A methionine sits on a beta strand of the target, a DUF4242 domain-containing protein from Chitinophagaceae, offering a nonpolar foothold among many polar side chains. A 71-residue helical minibinder is modelled against this surface of strands and loops. All structures here are predictions, and every effect on binding is computed from them rather than measured.

Target sequence: MKYRVEKLSETMCSIKLVPENPSETALLAKPEQEEAFLAHYRQALSKLVHKDATLVGVVNKEHYPGHVLVAYALPEGR

Starting binder: SRRMARVLRRLLKHLRGKQRRRVRKILKRVEKMEGESEREFNKFVVEVANVLAKDEDKFELFVRLMAEDNQ

Backbone model:
């Protein structure tokens, strides 16, 4: 799974999930797989925003699961 | 904020009909604000995203415009 992340503010970003094979494409058609998508959102934050970023919540789901807005937190003293 | 207002003016050039009218109303509210917290900024982001719910191409455009203006 490839991630596209756009930082919108110090506490919000967009995350787009880009499938790299047919199995991942099929996963995106199964919105009930919530824990799988949350794991991807956490991984996207850790890899592309900040290693210690934590997912606070998904704040826009109109294009869920493939493209979401998330709220995130950074450690103090960042 | 000036950033949000700039982005919405650019976005409006690509919108028509109901989406355009709804985003313009948001822009008017943004223009009346004399400073905003990050929480208020994030609320406007979510409001615009909700207007674009049926148009993923415009949602992606909005996100890109927001990211570009952040630089």
């Amino acid at each position: 799974m490839k991630y596209r992340v756009e930082k919108l503010s110090e506490t919000m970003c967009s995350i787009k999930l880009v499938p790299e094979n047919p199995s991942e494409t099929a996963l995106l058609a199964k919105p009930e797989q919530e824990e799988a998508f949350l794991a991807h959102y956490r991984q996207a934050l850790s890899k592309l925003v900040h290693k210690d970023a934590t997912l606070v919540g998904v704040v826009n789901k109109e294009h869920y699961p493939g493209h979401v807005l998330v709220a995130y937190a950074l450690p103090e003293g960042r | 904020s000036r950033r949000m207002a700039r982005v919405l003016r650019r976005l409006l050039k690509h919108l028509r009909g109901k989406q355009r009218r709804r985003v313009r109303k948001i822009l008017k509210r943004v223009e009346k604000m004399e400073g905003e917290s990050e929480r208020e900024f994030n609320k406007f982001v979510v409001e615009v995203a909700n207007v674009l719910a049926k148009d993923e191409d415009k949602f992606e455009l909005f996100v890109r415009l927001m990211a570009e203006d952040n630089q």

The methionine is target M12, and binder N42 and V45, on helix 3, rest against it. From the same helix, E38 and N42 hydrogen-bond to target S9 and T11, and N50 to target N60. On helix 4, binder F59 lies against target H63, H67 and L69, while E60 pairs with target K16. Helix 1 reaches the backbone of target L8 through R3. Each candidate is a mutation of the running best, initially this starting binder.

## Candidate 1: position 46

V to I at position 46: no predicted change in binding. On helix 3, V46 packs against target V59, and the longer isoleucine also reaches target M12. The backbone of binder A53 gains a hydrogen bond to target H63 as well. There seems to be room for the extra carbon but little reward for it, so valine stays.

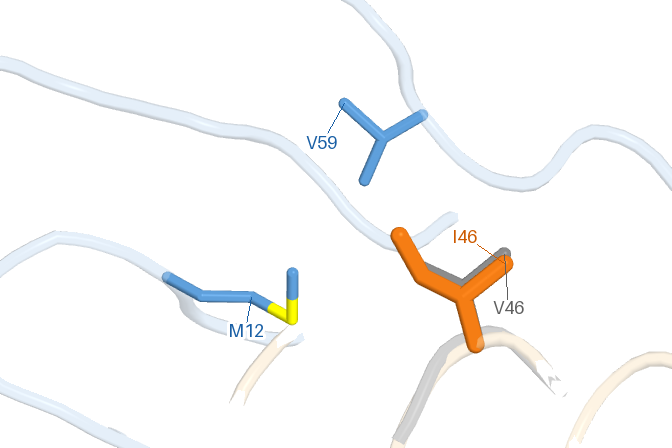
V to I at position 46 beside target M12 and V59, with the old side chain gray, the new one orange and target residues blue. In every panel, a dashed line is a polar contact in that particular model; the text counts only contacts that most of the models share.

## Candidate 2: position 41

Following F to Y at position 41, the target is predicted to be bound about as well as by the running best. Either ring on helix 3 lies against target S9. Tyrosine adds a hydrogen bond to the backbone of target L8, and binder N70 gains one to that of target K7, but binder E38 loses its bonds to target T11. Gains and losses may cancel, and F41 is retained.

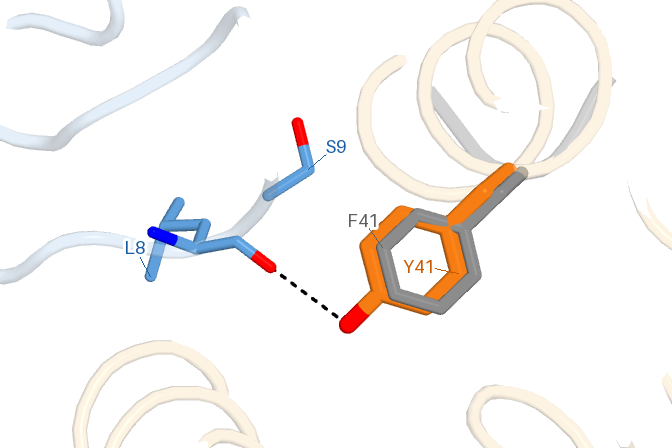
F to Y at position 41, with target L8 and S9.

## Candidate 3: position 60

If E to Q at position 60 is applied to the binder, predicted binding goes down sharply. E60, on helix 4, forms a salt bridge with target K16 and touches target H67. With glutamine, the binder cannot be placed reliably. Because glutamine keeps nearly the same shape while giving up the charge, the salt bridge is probably what matters. E60 stays.

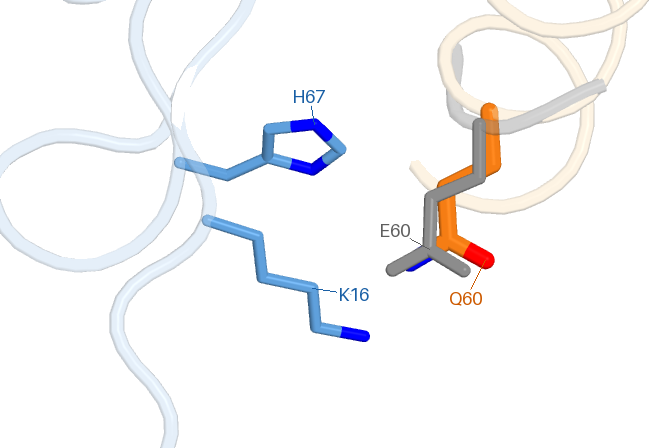
E to Q at position 60, with target K16 and H67.

## Candidate 4: position 67

With A to S at position 67, the computed affinity stays about where it was. Serine preserves this helix 4 contact with target E6 and adds a hydrogen bond to it. Polar groups must give up water to bond with each other, which may explain the lack of net gain. Alanine remains.

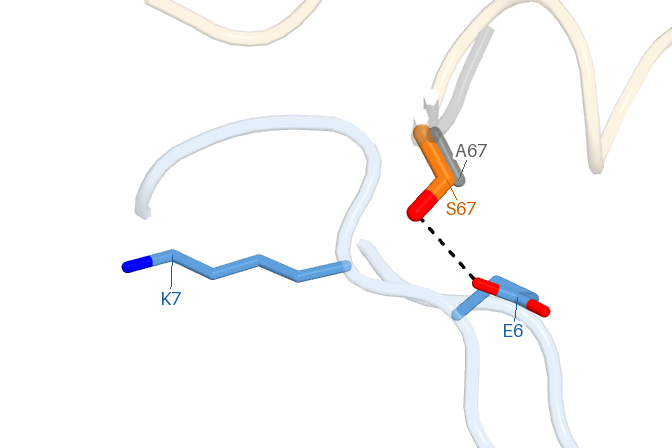
A to S at position 67, near target E6 and K7.

## Candidate 5: position 54

The variant with K to H at position 54 is expected to bind on par with the running best. Neither side chain makes a lasting contact with the target from this binder loop, so the interface presumably feels little of the exchange. The mutation is set aside.

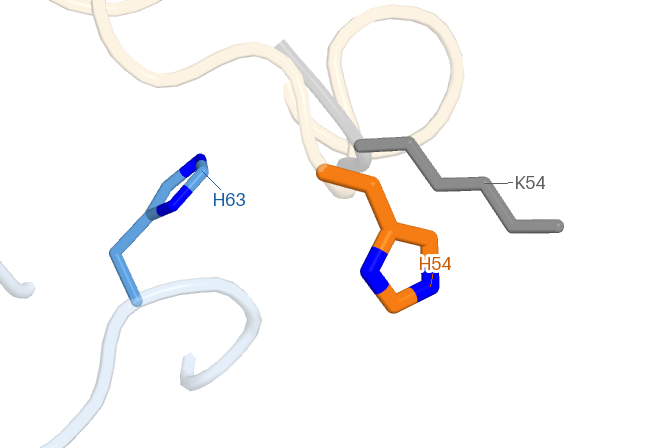
K to H at position 54, with target H63.

## Candidate 6: position 56

E to Y at position 56: a better binder, by prediction. The glutamate on helix 4 packs only against target H63, whereas tyrosine lies against both H63 and H67 and hydrogen-bonds to H67. An aromatic ring with a polar tip plausibly suits histidines, which are themselves flat and polar. Elsewhere, the backbone of binder A53 gains a hydrogen bond to target H63, while packing is lost between binder E38 and target S9 and between binder E60 and target H67. This candidate becomes the running best.

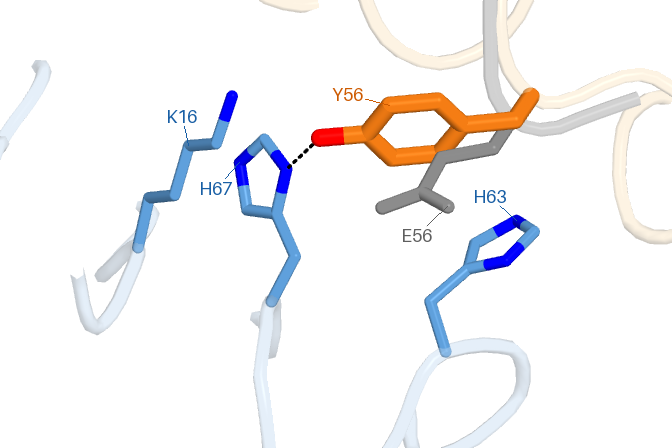
E to Y at position 56, with target K16, H63 and H67.

## Candidate 7: position 70

Following N to F at position 70, the target is predicted to be bound better than by the running best. Near the end of helix 4, asparagine only grazes target K7 and L8. Phenylalanine spreads along target K7, L8, S9 and E10. A substantial nonpolar side chain may suit this spot better than an amide, although the comparison does not show that the ring's contacts are required. F70 is carried forward with Y56.

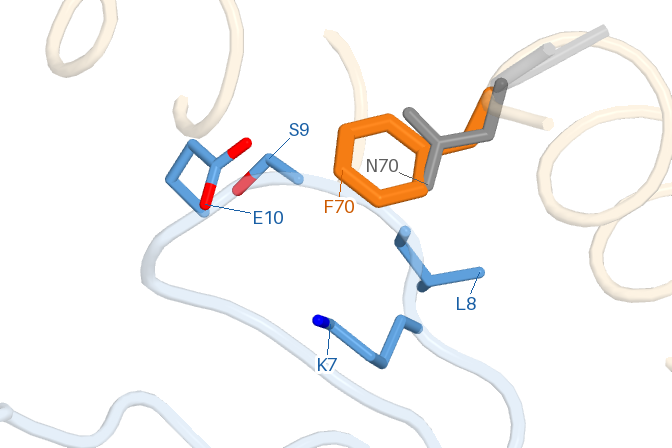
N to F at position 70, along target K7 to E10.

## Candidate 8: position 14

If H to Y at position 14 is applied, modelled binding stays flat. This helix 1 position lies away from the interface, and neither ring has a steady partner on the target. H14 is kept.

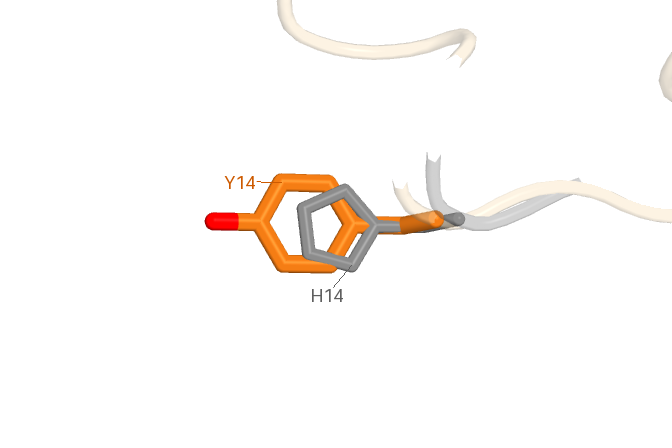
H to Y at position 14, with no target residue near enough to draw.

## Candidate 9: position 49

With A to E at position 49, the predicted affinity falls steeply. A49, on helix 3, just brushes target N60 and L69, and the glutamate variant yields no trustworthy bound arrangement. A likely explanation is that a long, charged side chain cannot fit or stay hydrated where a methyl group sits. Light contact need not mean spare room, and alanine stays.

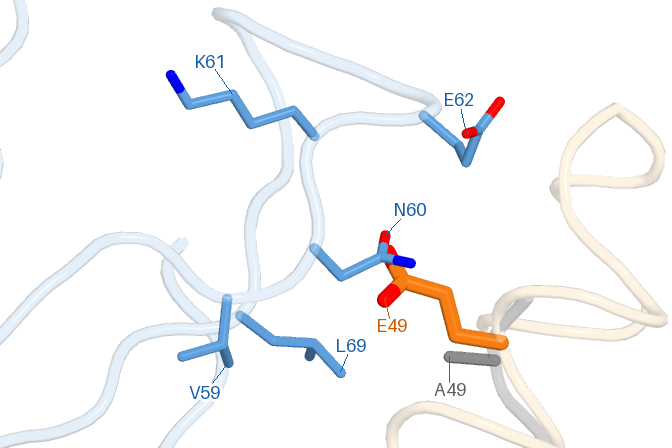
A to E at position 49, laid onto the earlier design's pose, with target V59 to E62 and L69.

## Candidate 10: position 70

The variant with F to A at position 70 is expected to show weaker binding than the running best. The packing along target K7 to E10 shrinks to a faint touch on K7. Alanine is nonpolar but apparently too small to stand in for phenylalanine, which is retained.

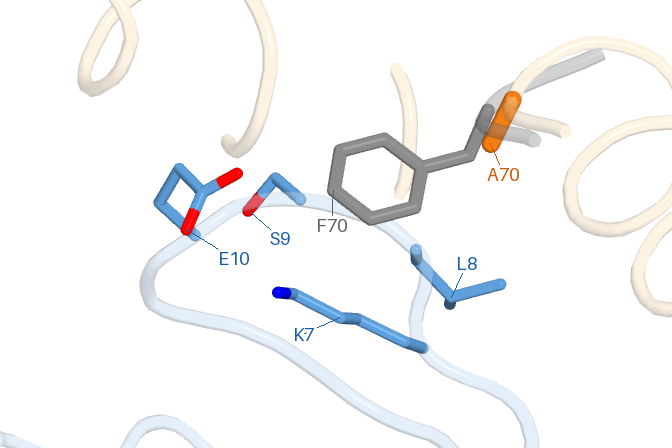
F to A at position 70, along target K7 to E10.

## Candidate 11: position 66

M to Y at position 66: a far worse binder in the prediction. Methionine on helix 4 makes only glancing contact with target L8, and with tyrosine the binder's placement becomes uncertain. A flexible chain can bend into a confined space, whereas a broad, rigid ring may crowd the target or the binder's own helices. The mutation is dropped.

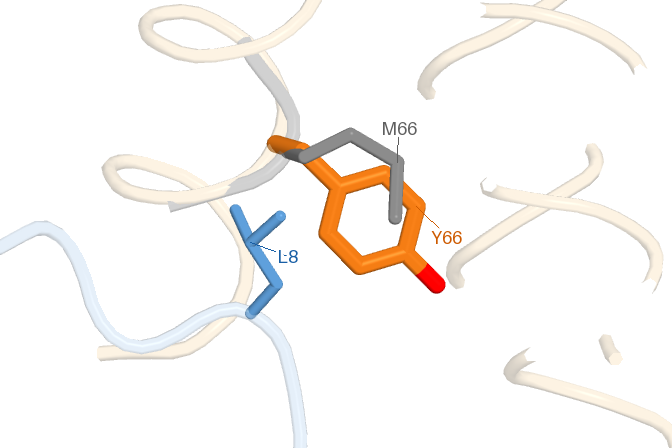
M to Y at position 66, beside target L8.

## Candidate 12: position 67

Following A to K at position 67, the target is predicted to be bound less well than by the running best. Lysine still packs against target E6 and adds a salt bridge to it, while binder M66 settles against target L8. These contacts do not explain the decline. Ordering a long side chain and stripping water from its charge may cost more than the pairing returns. A67 stays.

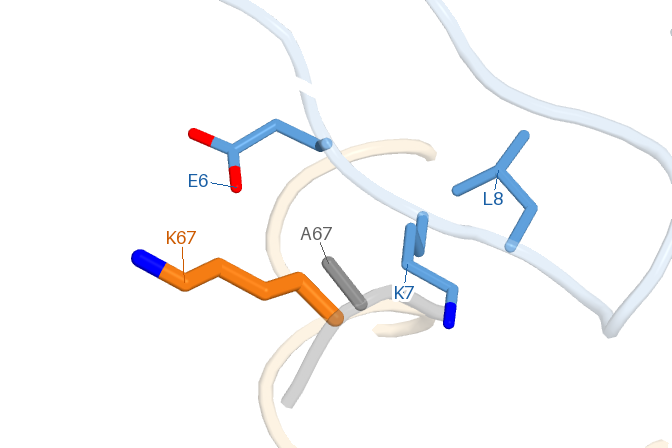
A to K at position 67, with target E6, K7 and L8.

## Candidate 13: position 3

If R to F at position 3 is applied, computed binding goes down a long way. Arginine extends from helix 1 to hydrogen-bond with the backbone of target L8. The phenylalanine ring has no donor and scarcely meets L8. The position therefore seems to need polar reach that hydrophobic bulk cannot replace, and R3 is kept.

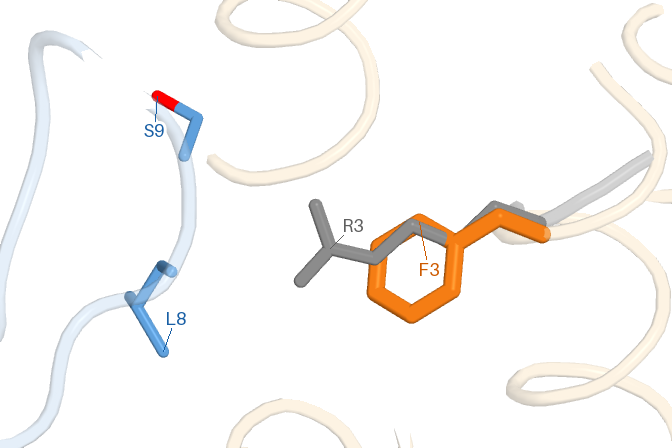
R to F at position 3, with target L8 and S9.

## Candidate 14: position 56

With Y to D at position 56, the modelled affinity falls. Aspartate hydrogen-bonds to target H63 but gives up the packing on both histidines and the bond to target H67. New packing of binder E60 on target H67 and binder M66 on target L8 does not compensate. A short acid probably covers too little of this patch, so Y56 remains.

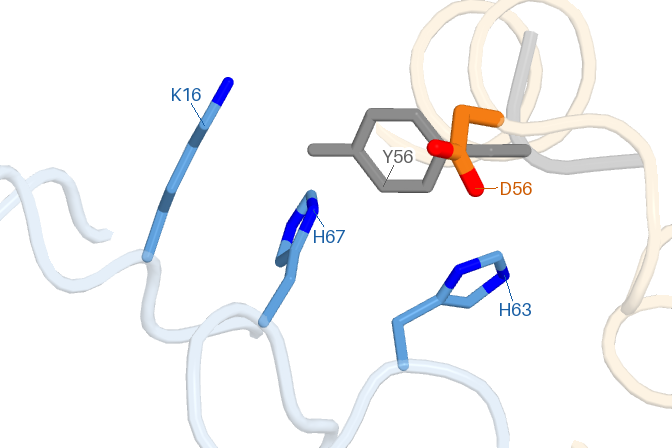
Y to D at position 56, with target K16, H63 and H67.

## Candidate 15: position 56

The variant with Y to H at position 56 is expected to bind more weakly than the running best. Histidine preserves the packing on target H63 and a hydrogen bond to target H67, but no longer packs against H67, which binder E60 touches instead. Taken with glutamate and aspartate, this suggests that tyrosine's advantage lies in spanning both target histidines. Tyrosine is retained.

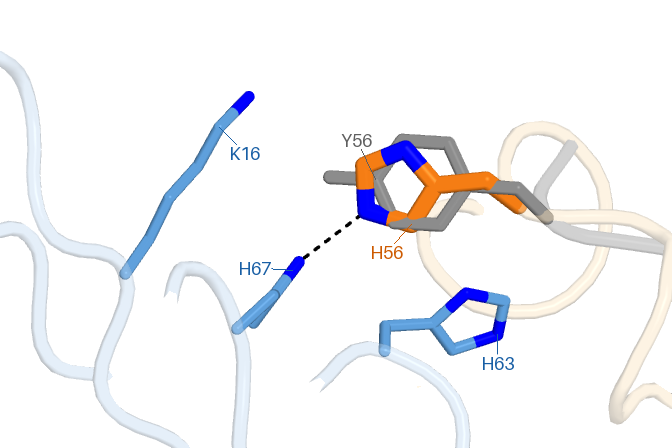
Y to H at position 56, with target K16, H63 and H67.

## Candidate 16: position 66

M to V at position 66: a better binder, as modelled. Valine packs against target L8, which methionine only skims, although binder V63 loses its contact with target S14. Set beside the tyrosine result, this suggests a tight space that a compact, nonpolar side chain fills most easily. V66 joins Y56 and F70 in the running best.

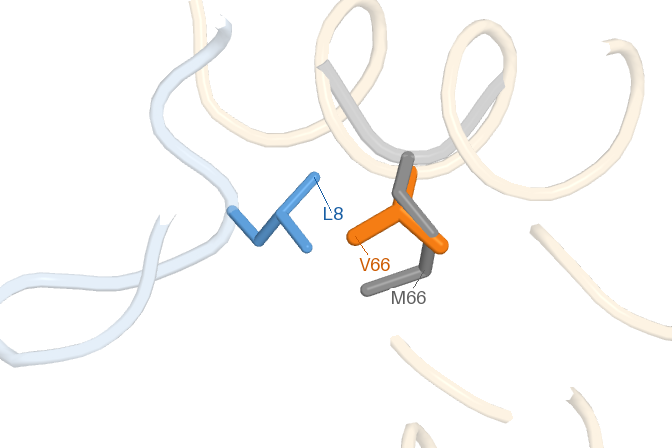
M to V at position 66, beside target L8.

## Candidate 17: position 46

Following V to L at position 46, the target is predicted to be bound about as well as by the running best. Like isoleucine, leucine keeps the contact with target V59 and extends to target M12. The position appears tolerant of these aliphatic shapes, with no benefit from extra reach. V46 stays.

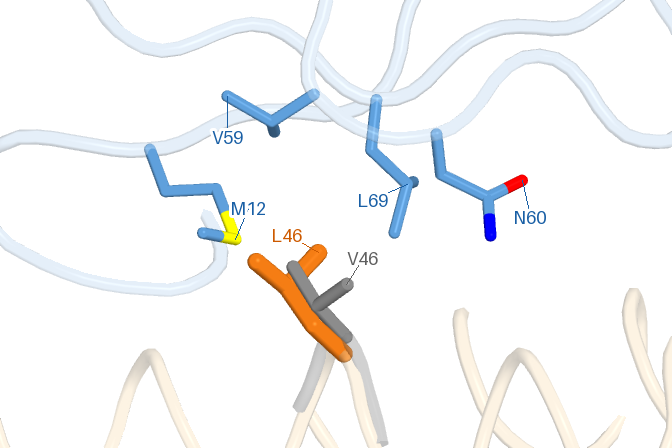
V to L at position 46, with target M12, V59, N60 and L69.

## Candidate 18: position 70

If F to V at position 70 is applied, predicted binding stays about flat. Yet valine has no steady target contact in place of the ring's packing along K7 to E10, and binder E38 loses its hydrogen bonds to target T11. The contacts do not account for the tie. Moderate nonpolar bulk may suffice, or the nearby binder V66, absent from the asparagine and alanine comparisons, may make this position less important. F70 is kept.

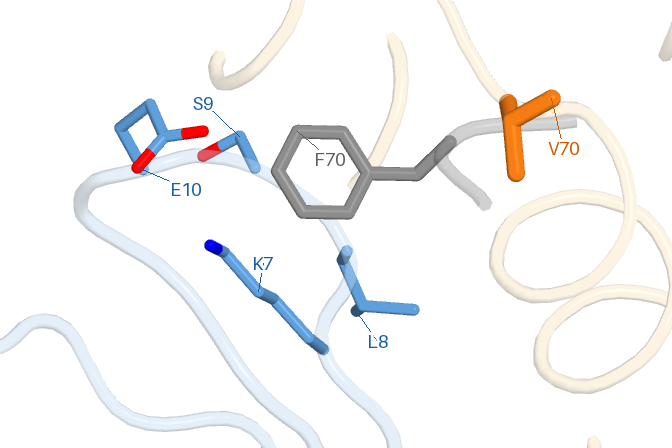
F to V at position 70, with target K7 to E10.

## The resulting design

The best design overall is: SRRMARVLRRLLKHLRGKQRRRVRKILKRVEKMEGESEREFNKFVVEVANVLAKDYDKFELFVRLVAEDFQ

It carries E to Y at position 56, M to V at position 66 and N to F at position 70, all on helix 4. Its interface is modelled with confidence, and its predicted binding is far better than that of the starting binder.

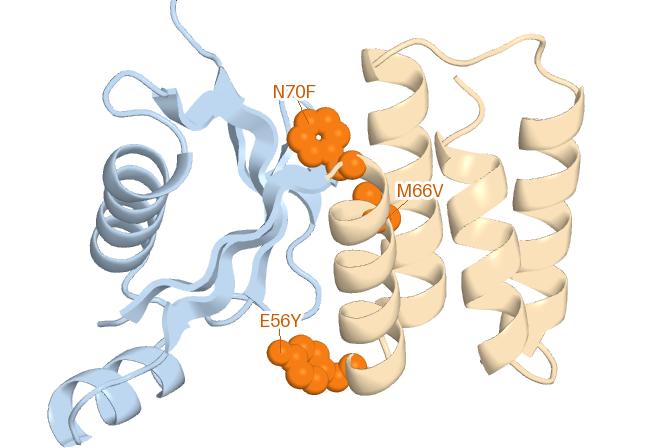
The whole final complex, with the target pale blue, the binder pale orange and the mutated side chains Y56, V66 and F70 as orange spheres.

The predictions favor keeping the binder's polar anchors: an acid at position 60 for target K16, and arginine at position 3 for the backbone of target L8. Around them, they favor tyrosine at 56 across target H63 and H67, a compact valine at 66 against target L8, and a nonpolar residue larger than alanine at 70, where phenylalanine and valine fare alike. Binder E38, N42, V45, N50, A53 and F59 also hold contacts in the final model, although no mutation tests them.

Position 41 accepts phenylalanine or tyrosine, and position 46 accepts valine, isoleucine or leucine. Small residues are favored at 49 and 67: alanine at the former, alanine or serine at the latter. The changes to avoid most, by prediction, are glutamine at 60, phenylalanine at 3, glutamate at 49 and tyrosine at 66, followed by lysine at 67, alanine at 70, and an acid or histidine at 56.